# Mutating an antibody Fv against a Polaribacter HTH protein

The target is an HTH cro/C1-type domain-containing protein from Polaribacter.

Target sequence: MLEKNTIEKPQELSDKVLKKIVERRQELGISQTDLAIKLSMTTSGYFKVEKGESKLDLIRLFEIAEFLNIDAKELF

Starting Fv, numbered sequentially along each chain: VH: QVQLQESGAELVRPGASVKLSCKASGYTSTSYALNWVKQRPGQGLEWIGNILTNDGAANYNQKFKDKATLTVDKSSNTAYIQLSSPTSEDSAVYYCTRTGSFTMYWGQGTTLTVSA VL: DIQLTQSPALMSASPGEKVTMTCSASSSVNYMYWYQQKPRSSPKPWIYLTSELASGVPARFSGSGSGTSYSLTISSMEAEDAATYYCQQNDERPVTFGGGTKLELK

The predicted pose of the binder on its target:
């Protein structure tokens, strides 16, 4: 049985994943607009993904990881 | 652990092309962009552009697209910035940087002086 | 281009004073980054992701903001805090920096 205080809340885990995406995008010198184009999204739509205001399904998460050349396991 | 070692100070005549270098070491990641940033004396910081070390793809600030050329030598893990037709406006400190751990790691800077 | 405007351009503070400087973006950004630069030195990472302190940065520093309005605060000025501080965004190309706030010890 895990202690309640040692379990990160789902929102905190989501924020960590999004921050890793931001980090990798910036390491590659890729703008939000560059990535939005690859995902067939508007720049505004992608901006909201990184902000945590848009839903991010698993397939889209894996598309982002592919475009950023991230091993998806490293996101977690 | 990340180290960005830049070439030494340069003094050049107006119009004489100059090439500055930045050797990257201390990391084993696959690919990332190396950025170049200009700082004139008493002025702020201007991003010139970046280059991906794995394929040499470069992106430029429009302001510098006719001034700067970015290249990389993968075998030596060294990035270069070449400045065409230097003028006194190009006298500045040039930094190479790499983004990692959510922030930029900065080289020590190369001072370029373009003489009258 | 996302323009970053820092205010004030120049300020001074006595030891122990609270210092606040601002960075305004011409359009919304998700995160702001801050660098400290002293004479004859490279800029140093100072605050990242708006509010996270870089390694070795004293706890008297803090960052805050969202959208187009961001700030860096020193809760109690110390002599070593005299430097120029730059804000930076990396949402869109070109990567842009603010013009800097020079903080002097009074």
């Amino acid at each position: 049985m895990l202690e309640k205080n040692t379990i990160e809340k789902p929102q905190e885990l989501s924020d960590k994943v999004l921050k890793k995406i931001v980090e990798r995008r910036q390491e590659l010198g890729i703008s939000q607009t560059d990535l939005a184009i690859k995902l067939s999204m508007t720049t505004s739509g992608y901006f909201k993904v990184e902000k945590g205001e848009s839903k991010l399904d698993l397939i889209r998460l894996f598309e982002i990881a592919e475009f950023l050349n991230i091993d998806a396991k490293e996101l977690f | 652990q990340v180290q960005l070692q830049e070439s030494g100070a340069e003094l050049v005549r107006p119009g004489a092309s100059v090439k500055l270098s930045c050797k990257a070491s201390g990391y084993t990641s696959t690919s990332y962009a190396l950025n170049w940033v200009k700082q004139r004396p008493g002025q702020g910081l201007e991003w010139i552009g970046n280059i991906l070390t794995n394929d040499g793809a470069a992106n430029y600030n429009q302001k510098f697209k006719d001034k700067a050329t970015l290249t990389v030598d993968k075998s030596s893990n060294t990035a270069y910035i070449q400045l065409s037709s230097p003028t006194s406006e190009d006298s500045a400190v040039y930094y190479c940087t790499r983004t990692g751990s959510f922030t930029m790691y900065w080289g020590q800077g190369t001072t370029l002086t373009v003489s009258a | 281009d996302i323009q970053l405007t820092q205010s004030p351009a120049l300020m001074s503070a006595s030891p122990g004073e609270k210092v606040t400087m601002t960075c305004s973006a011409s359009s919304s950004v998700n995160y702001m980054y801050w660098y400290q630069q002293k004479p004859r030195s490279s800029p140093k990472p100072w605050i990242y992701l708006t509010s996270e302190l870089a390694s070795g940065v004293p706890a008297r520093f803090s960052g805050s903001g969202s959208g187009t309005s961001y700030s860096l605060t020193i809760s109690s000025m110390e002599a070593e805090d005299a430097a120029t501080y730059y804000c930076q965004q990396n949402d869109e190309r070109p990567v842009t920096f603010g013009g800097g706030t020079k903080l002097e010890l009074k």

All structures and binding effects here are computed predictions, not measurements.

## Light-chain N90L

Problem: Asn90 rests against target Gln26, and its backbone hydrogen-bonds to target Arg25. What does leucine do?

Solution: It is predicted to improve binding, and this mutant becomes the current lead. Both contacts persist, although light-chain Asp91 loses its salt bridge to target Arg25 and light-chain Tyr31 leaves target Val22. Leucine may fit better against the glutamine's methylene groups.

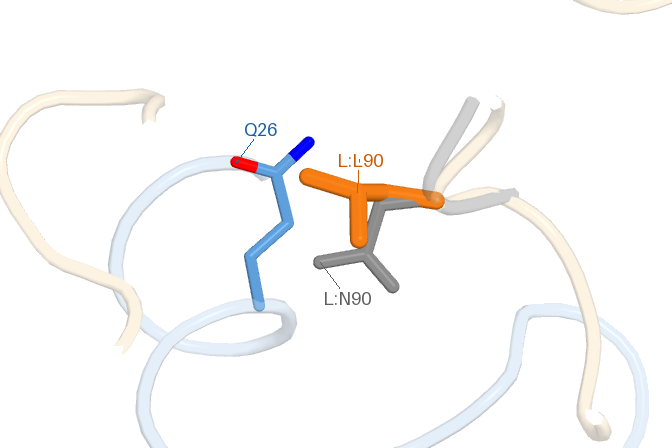
Light-chain N90L beside target Gln26, with the old side chain gray, the new one orange and target residues blue. Each close-up shows one of several predicted models, with close polar atoms joined by dashes; the description keeps to bonds found in a majority of the models.

## Light-chain N30R/R93N

Problem: Asn30 contacts target Phe47 and Lys51, hydrogen-bonding to the former's backbone. Arg93 bonds to target Gly29's backbone and pairs with target Asp34. How do the replacements fare?

Solution: The predicted loss is large. The pose shifts, Arg30 trades target Phe47 for the backbone of Glu50, and Asn93 keeps only glancing contacts. Either mutation could be responsible.

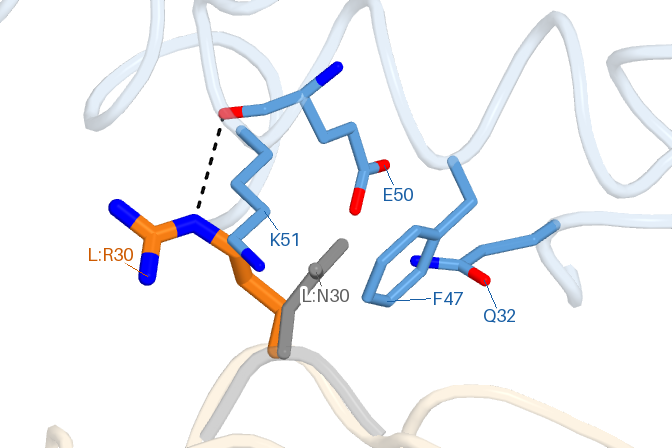
Light-chain N30R with target Gln32, Phe47, Glu50 and Lys51.

## Light-chain Y31L

Problem: Tyr31 only grazes target Lys19 in the current lead. Can leucine replace it?

Solution: This mutant is expected to be a much weaker binder and cannot be placed reliably on the target. Tyrosine's sparse contacts do not explain this; its ring may support the surrounding loops.

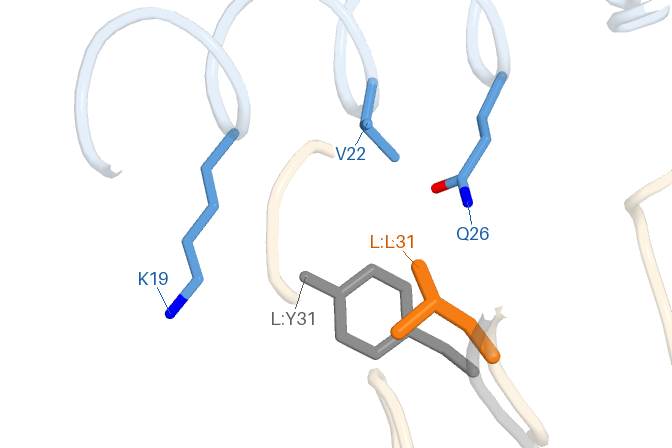
Light-chain Y31L laid onto the current lead's pose, near target Lys19, Val22 and Gln26.

## Light-chain L90F

Problem: Leu90 contacts target Gln26 and, through its backbone, target Arg25. What about phenylalanine?

Solution: The predicted effect is negative. Phe90 gives up both contacts for target Gly29, Ile30 and Ser31, suggesting that the ring is too bulky for leucine's niche.

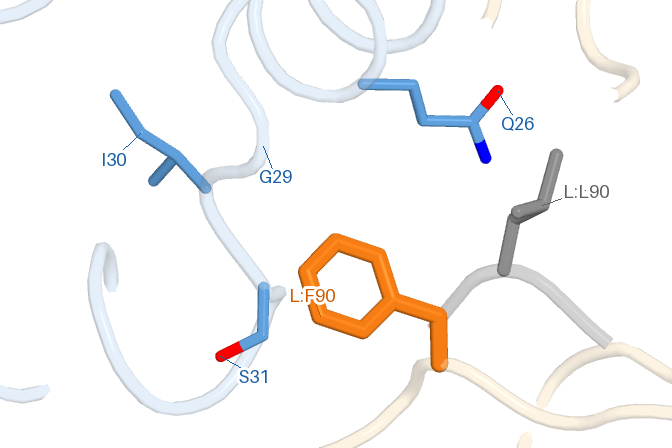
Light-chain L90F with target Gln26, Gly29, Ile30 and Ser31.

## Light-chain Y31R/L90T

Problem: Tyr31 skims target Lys19, while Leu90 meets target Arg25 and Gln26. What follows from more polar replacements?

Solution: They are predicted to impair binding severely, leaving no dependable pose. Removing Tyr31 may suffice, as in Y31L, but Thr90 could contribute.

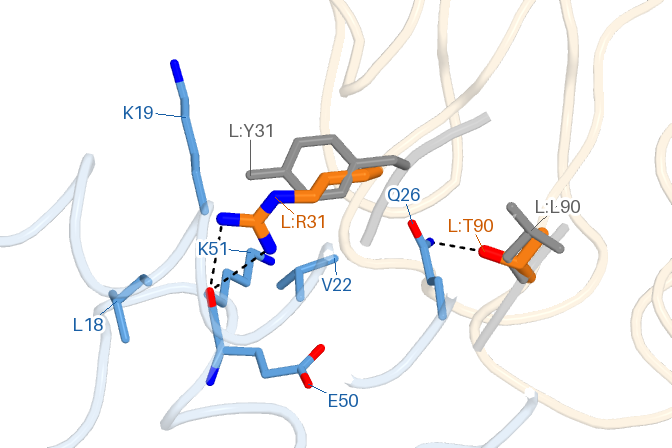
Light-chain Y31R/L90T with target residues including Lys19, Val22 and Gln26.

## Heavy-chain S101T / light-chain D91E

Problem: Ser101's backbone bonds to target Glu23. Asp91 hydrogen-bonds to target Gln32, near the like-charged target Glu50. Do these conservative mutations matter?

Solution: They bring a predicted loss. Glu91 adds a salt bridge to target Arg25, but Thr101 switches to target Glu27 and heavy-chain Phe102 leaves target Lys19. That rearrangement may outweigh the new bridge.

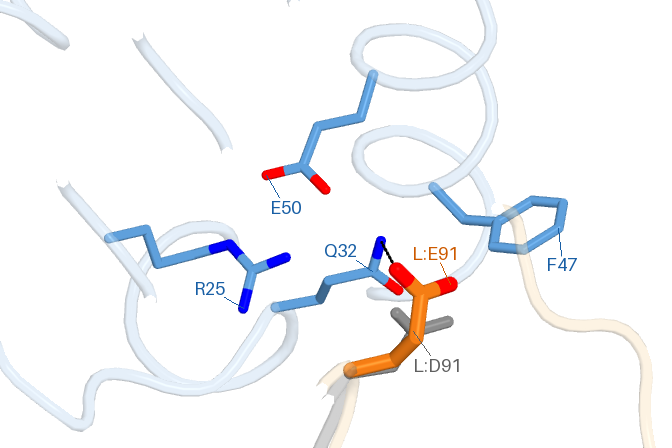
Light-chain D91E with target Arg25, Gln32, Phe47 and Glu50.

## Heavy-chain T30D / light-chain N30W

Problem: Thr30 brushes target Arg24, and Asn30 lies against target Phe47 and Lys51. How do aspartate and tryptophan compare?

Solution: The predicted effect is strongly negative, and the binding geometry becomes uncertain. Tryptophan may be too large to reproduce asparagine's hydrogen bond, though neither mutation is tested alone.

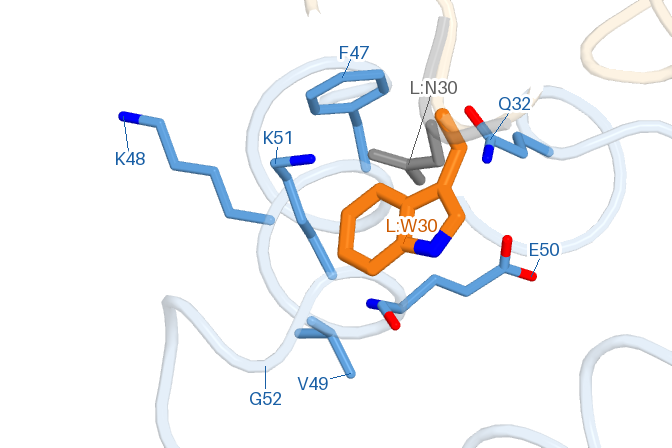
Light-chain N30W laid onto the current lead's pose, near target Gln32 and Phe47 through Gly52.

## Heavy-chain L52F/T99I

Problem: Leu52 sits against target Leu28, and Thr99 against target Gln26. What do larger hydrophobic residues do?

Solution: A much weaker binder is expected. Both contacts survive and Ile99 also reaches target Glu27, but contacts elsewhere with target Lys19 and Gln32 are lost. Extra bulk may disturb the overall fit.

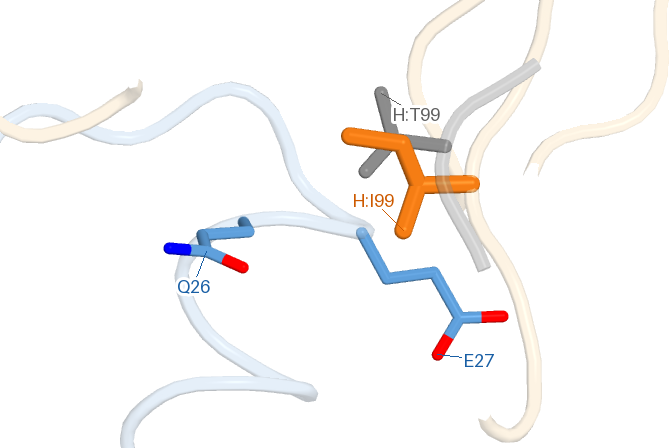
Heavy-chain T99I with target Gln26 and Glu27.

## Heavy-chain S101H / light-chain L49Q

Problem: Ser101 bonds through its backbone to target Glu23, while Leu49 scarcely reaches target Lys19. How does this mutant compare?

Solution: Predicted binding is about unchanged, so the current lead stays. His101 hydrogen-bonds to target Glu23 and Gln49 meets target Lys19, while heavy-chain Phe102 leaves both. These changes may cancel.

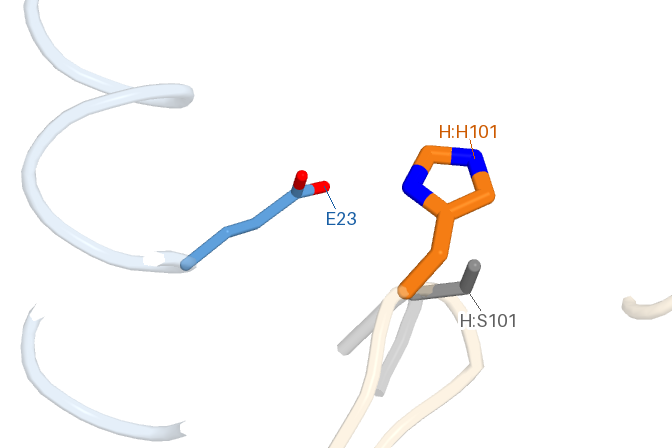
Heavy-chain S101H beside target Glu23.

## Heavy-chain S31N / light-chain R93L

Problem: Ser31's backbone bonds to target Arg24. Arg93 bonds to target Gly29 and forms a salt bridge with target Asp34. What happens when both change?

Solution: A predicted gain makes this the current lead. Asn31 keeps the backbone bond, and Leu93 exchanges arginine's polar contacts for packing against target Ser31. The salt bridge may barely have repaid the cost of shedding water, but neither mutation can take sole credit.

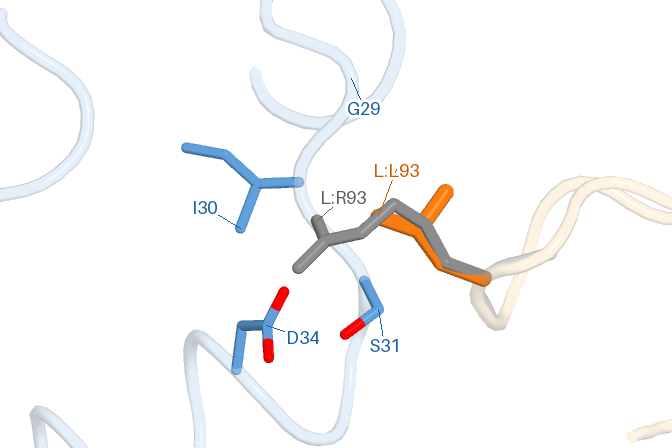
Light-chain R93L with target Gly29, Ile30, Ser31 and Asp34.

## Light-chain S28Y/V29T

Problem: Ser28 leans on target Phe47, which Val29 only grazes. What do tyrosine and threonine bring?

Solution: They are predicted to impair binding. The contacts stay alike and offer no explanation; a polar residue at 29 might unsettle the loop's internal packing.

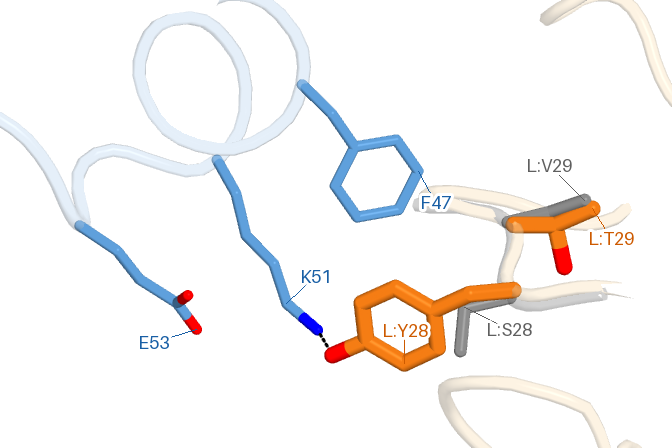
Light-chain S28Y/V29T with target Phe47, Lys51 and Glu53.

## Heavy-chain T99V/G100K

Problem: Thr99 contacts target Gln26, and Gly100 lightly touches target Glu27. How do valine and lysine fare?

Solution: The predicted effect is positive, and both mutations join the current lead. Their contacts stay similar, while heavy-chain Ser101 now bonds to target Glu23 through its side chain. Valine removes a hydroxyl without adding bulk, and lysine may complement this acidic patch despite forming no salt bridge. Either could help.

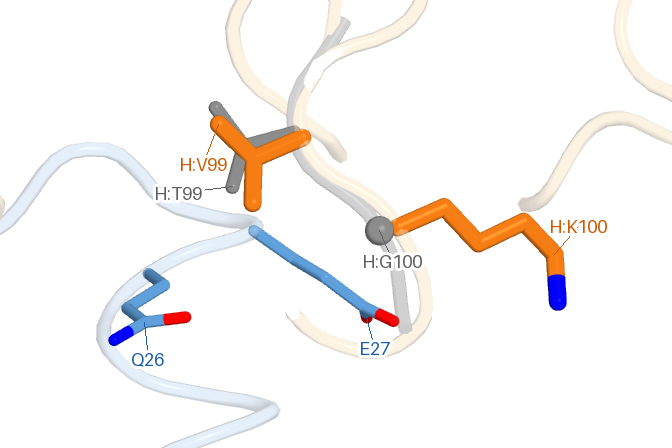
Heavy-chain T99V/G100K with target Gln26 and Glu27.

## Heavy-chain S29D/N31S

Problem: Ser29 has no lasting target contact, while Asn31 bonds to target Arg24 and now touches target Leu28. What does this pair change?

Solution: The predicted effect is neutral, and neither mutation is kept. Asp29 lies near the like-charged target Glu27. Ser31 retains the bond to target Arg24, probably because it uses the binder's backbone.

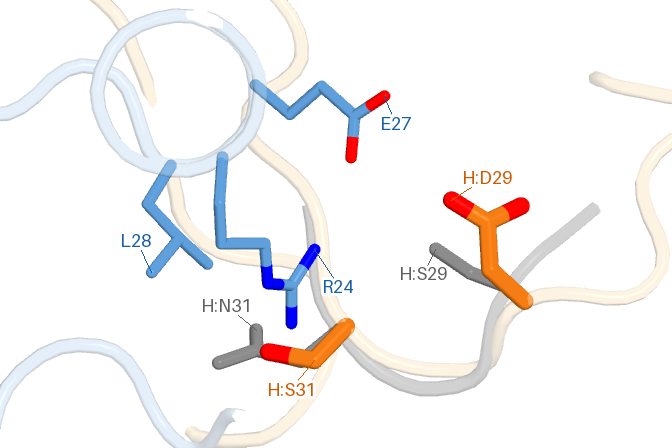
Heavy-chain S29D/N31S with target Arg24, Glu27 and Leu28.

## Heavy-chain F102S

Problem: Phe102 spans target Lys19, Val22 and Glu23. What happens without its ring?

Solution: Similar binding is expected, and the current lead stands. Ser102 hydrogen-bonds to target Gln26, and heavy-chain Arg98 gains a salt bridge to target Glu27, plausibly offsetting the lost packing.

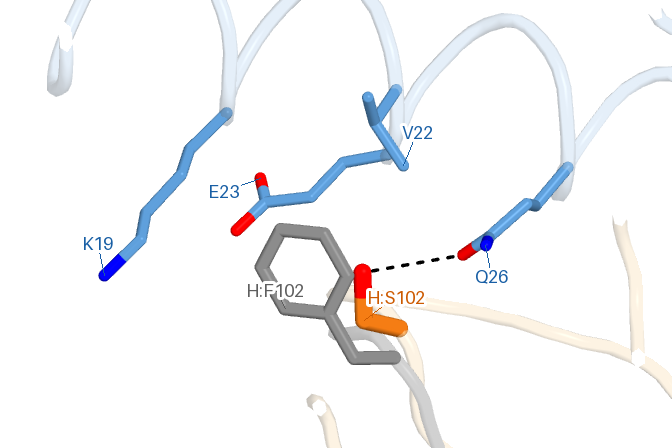
Heavy-chain F102S with target Lys19, Val22, Glu23 and Gln26.

## Heavy-chain S101A / light-chain Y31I

Problem: Ser101 hydrogen-bonds to target Glu23, and Tyr31 skims target Lys19. How do aliphatic replacements compare?

Solution: The result is a predicted loss. Both new residues make only faint contacts, and light-chain Asp91 loses a hydrogen bond to target Gln32. Given Y31L, removing tyrosine seems the likelier cause.

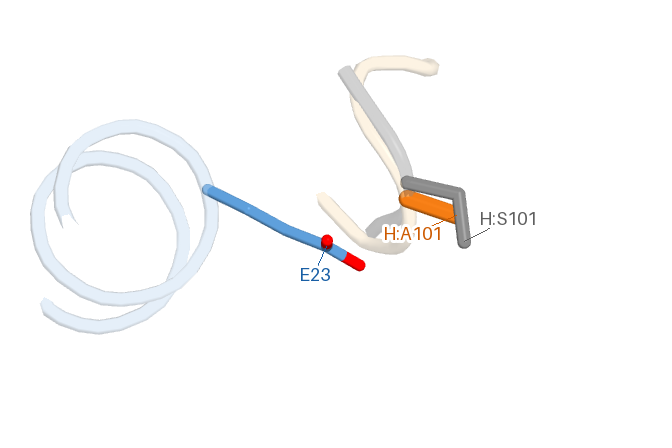
Heavy-chain S101A beside target Glu23.

## Heavy-chain S101K

Problem: Ser101's hydroxyl bonds to target Glu23. What does a positive charge do here?

Solution: Predicted binding hardly moves, so serine stays. Lys101 merely brushes target Glu23 and Glu27, forming no salt bridge. The serine's hydrogen bond therefore appears dispensable.

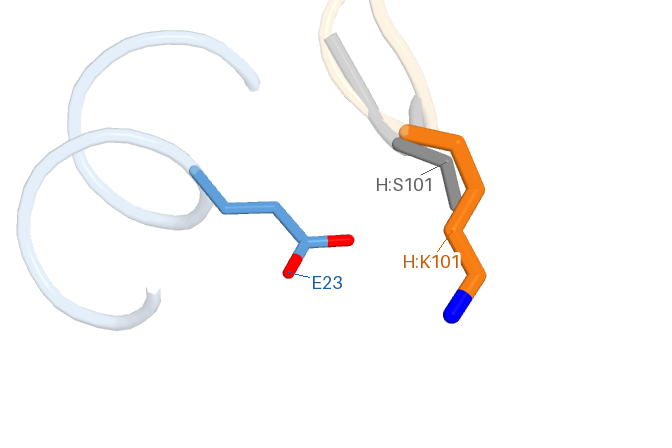
Heavy-chain S101K beside target Glu23.

## Light-chain S28I/N30D

Problem: Ser28 and Asn30 both touch target Phe47; Asn30 also bonds to its backbone and contacts target Lys51. What do isoleucine and aspartate do?

Solution: This mutant is expected to be a weaker binder. Packing persists, and Asp30 bonds to target Gln32 and Lys51, but it loses the bond to target Phe47 and sits near target Glu50. A missing amide donor and charge repulsion are plausible causes, though Ile28 may contribute.

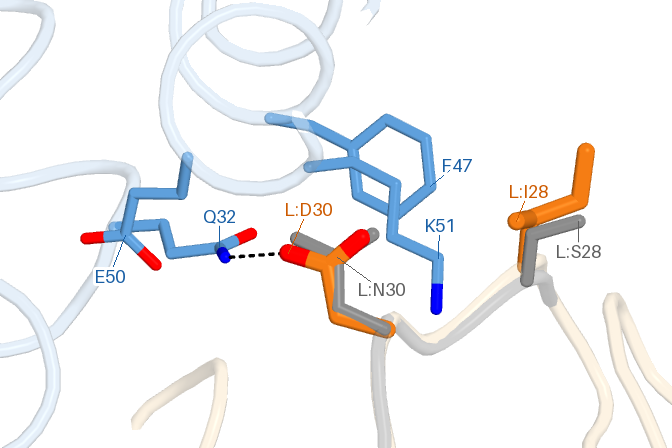
Light-chain S28I/N30D with target Gln32, Phe47, Glu50 and Lys51.

## Heavy-chain F102Y / light-chain Y33R

Problem: Phe102 covers target Lys19, Val22 and Glu23, while Tyr33 hydrogen-bonds to target Gln26. What is the combined effect?

Solution: No clear change is predicted, and the current lead remains. Tyr102 adds hydrogen bonds to target Lys19 and Glu23 as heavy-chain Ser101 loses its own, and Arg33 still bonds to target Gln26. The exchange seems roughly even.

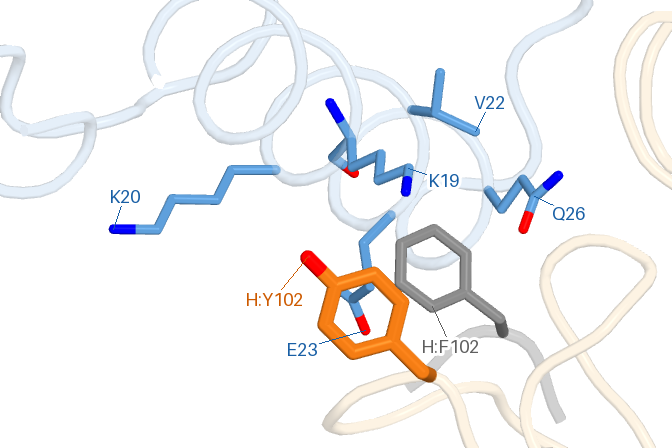
Heavy-chain F102Y with target Lys19, Lys20, Val22, Glu23 and Gln26.

## Heavy-chain S31N/T99V/G100K and light-chain N90L/R93L

The best design carries these mutations and is expected to be a much stronger binder than the starting Fv.

Final sequence: VH: QVQLQESGAELVRPGASVKLSCKASGYTSTNYALNWVKQRPGQGLEWIGNILTNDGAANYNQKFKDKATLTVDKSSNTAYIQLSSPTSEDSAVYYCTRVKSFTMYWGQGTTLTVSA VL: DIQLTQSPALMSASPGEKVTMTCSASSSVNYMYWYQQKPRSSPKPWIYLTSELASGVPARFSGSGSGTSYSLTISSMEAEDAATYYCQQLDELPVTFGGGTKLELK

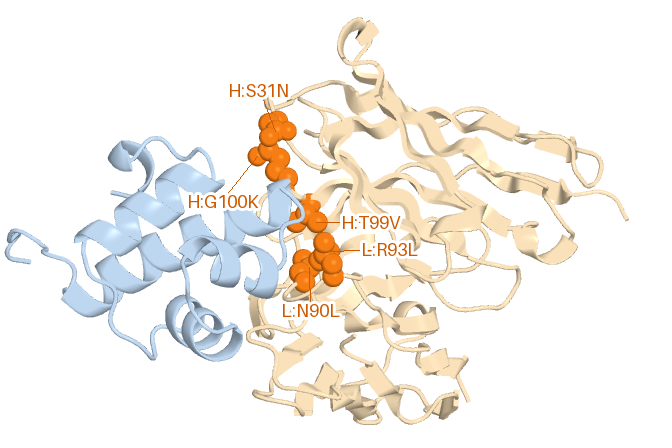
The final complex, with the target pale blue, the binder pale orange and side chains that differ from the start as orange spheres.

## What the predictions favor

Along the target helix from Lys19 to Leu28, the predictions favor modest aliphatic side chains: light-chain Leu90 and heavy-chain Val99 against target Gln26, and heavy-chain Leu52 against target Leu28. Mutants enlarging these fare worse. Heavy-chain Lys100 may suit the nearby acids, while heavy-chain Asn31 and Ala33 supply backbone hydrogen bonds. Heavy-chain positions 101 and 102 tolerate several chemistries.

Around target Ser31 to Thr33, the favored light chain hydrogen-bonds through Asp91 and Glu92 and packs through Leu93. Near target Phe47, it keeps small Ser28 and the neutral amide of Asn30.

The predictions argue against bulk or charge at light-chain position 30, against replacing light-chain Tyr31 despite its scant contacts, and against assuming that another salt bridge means tighter binding.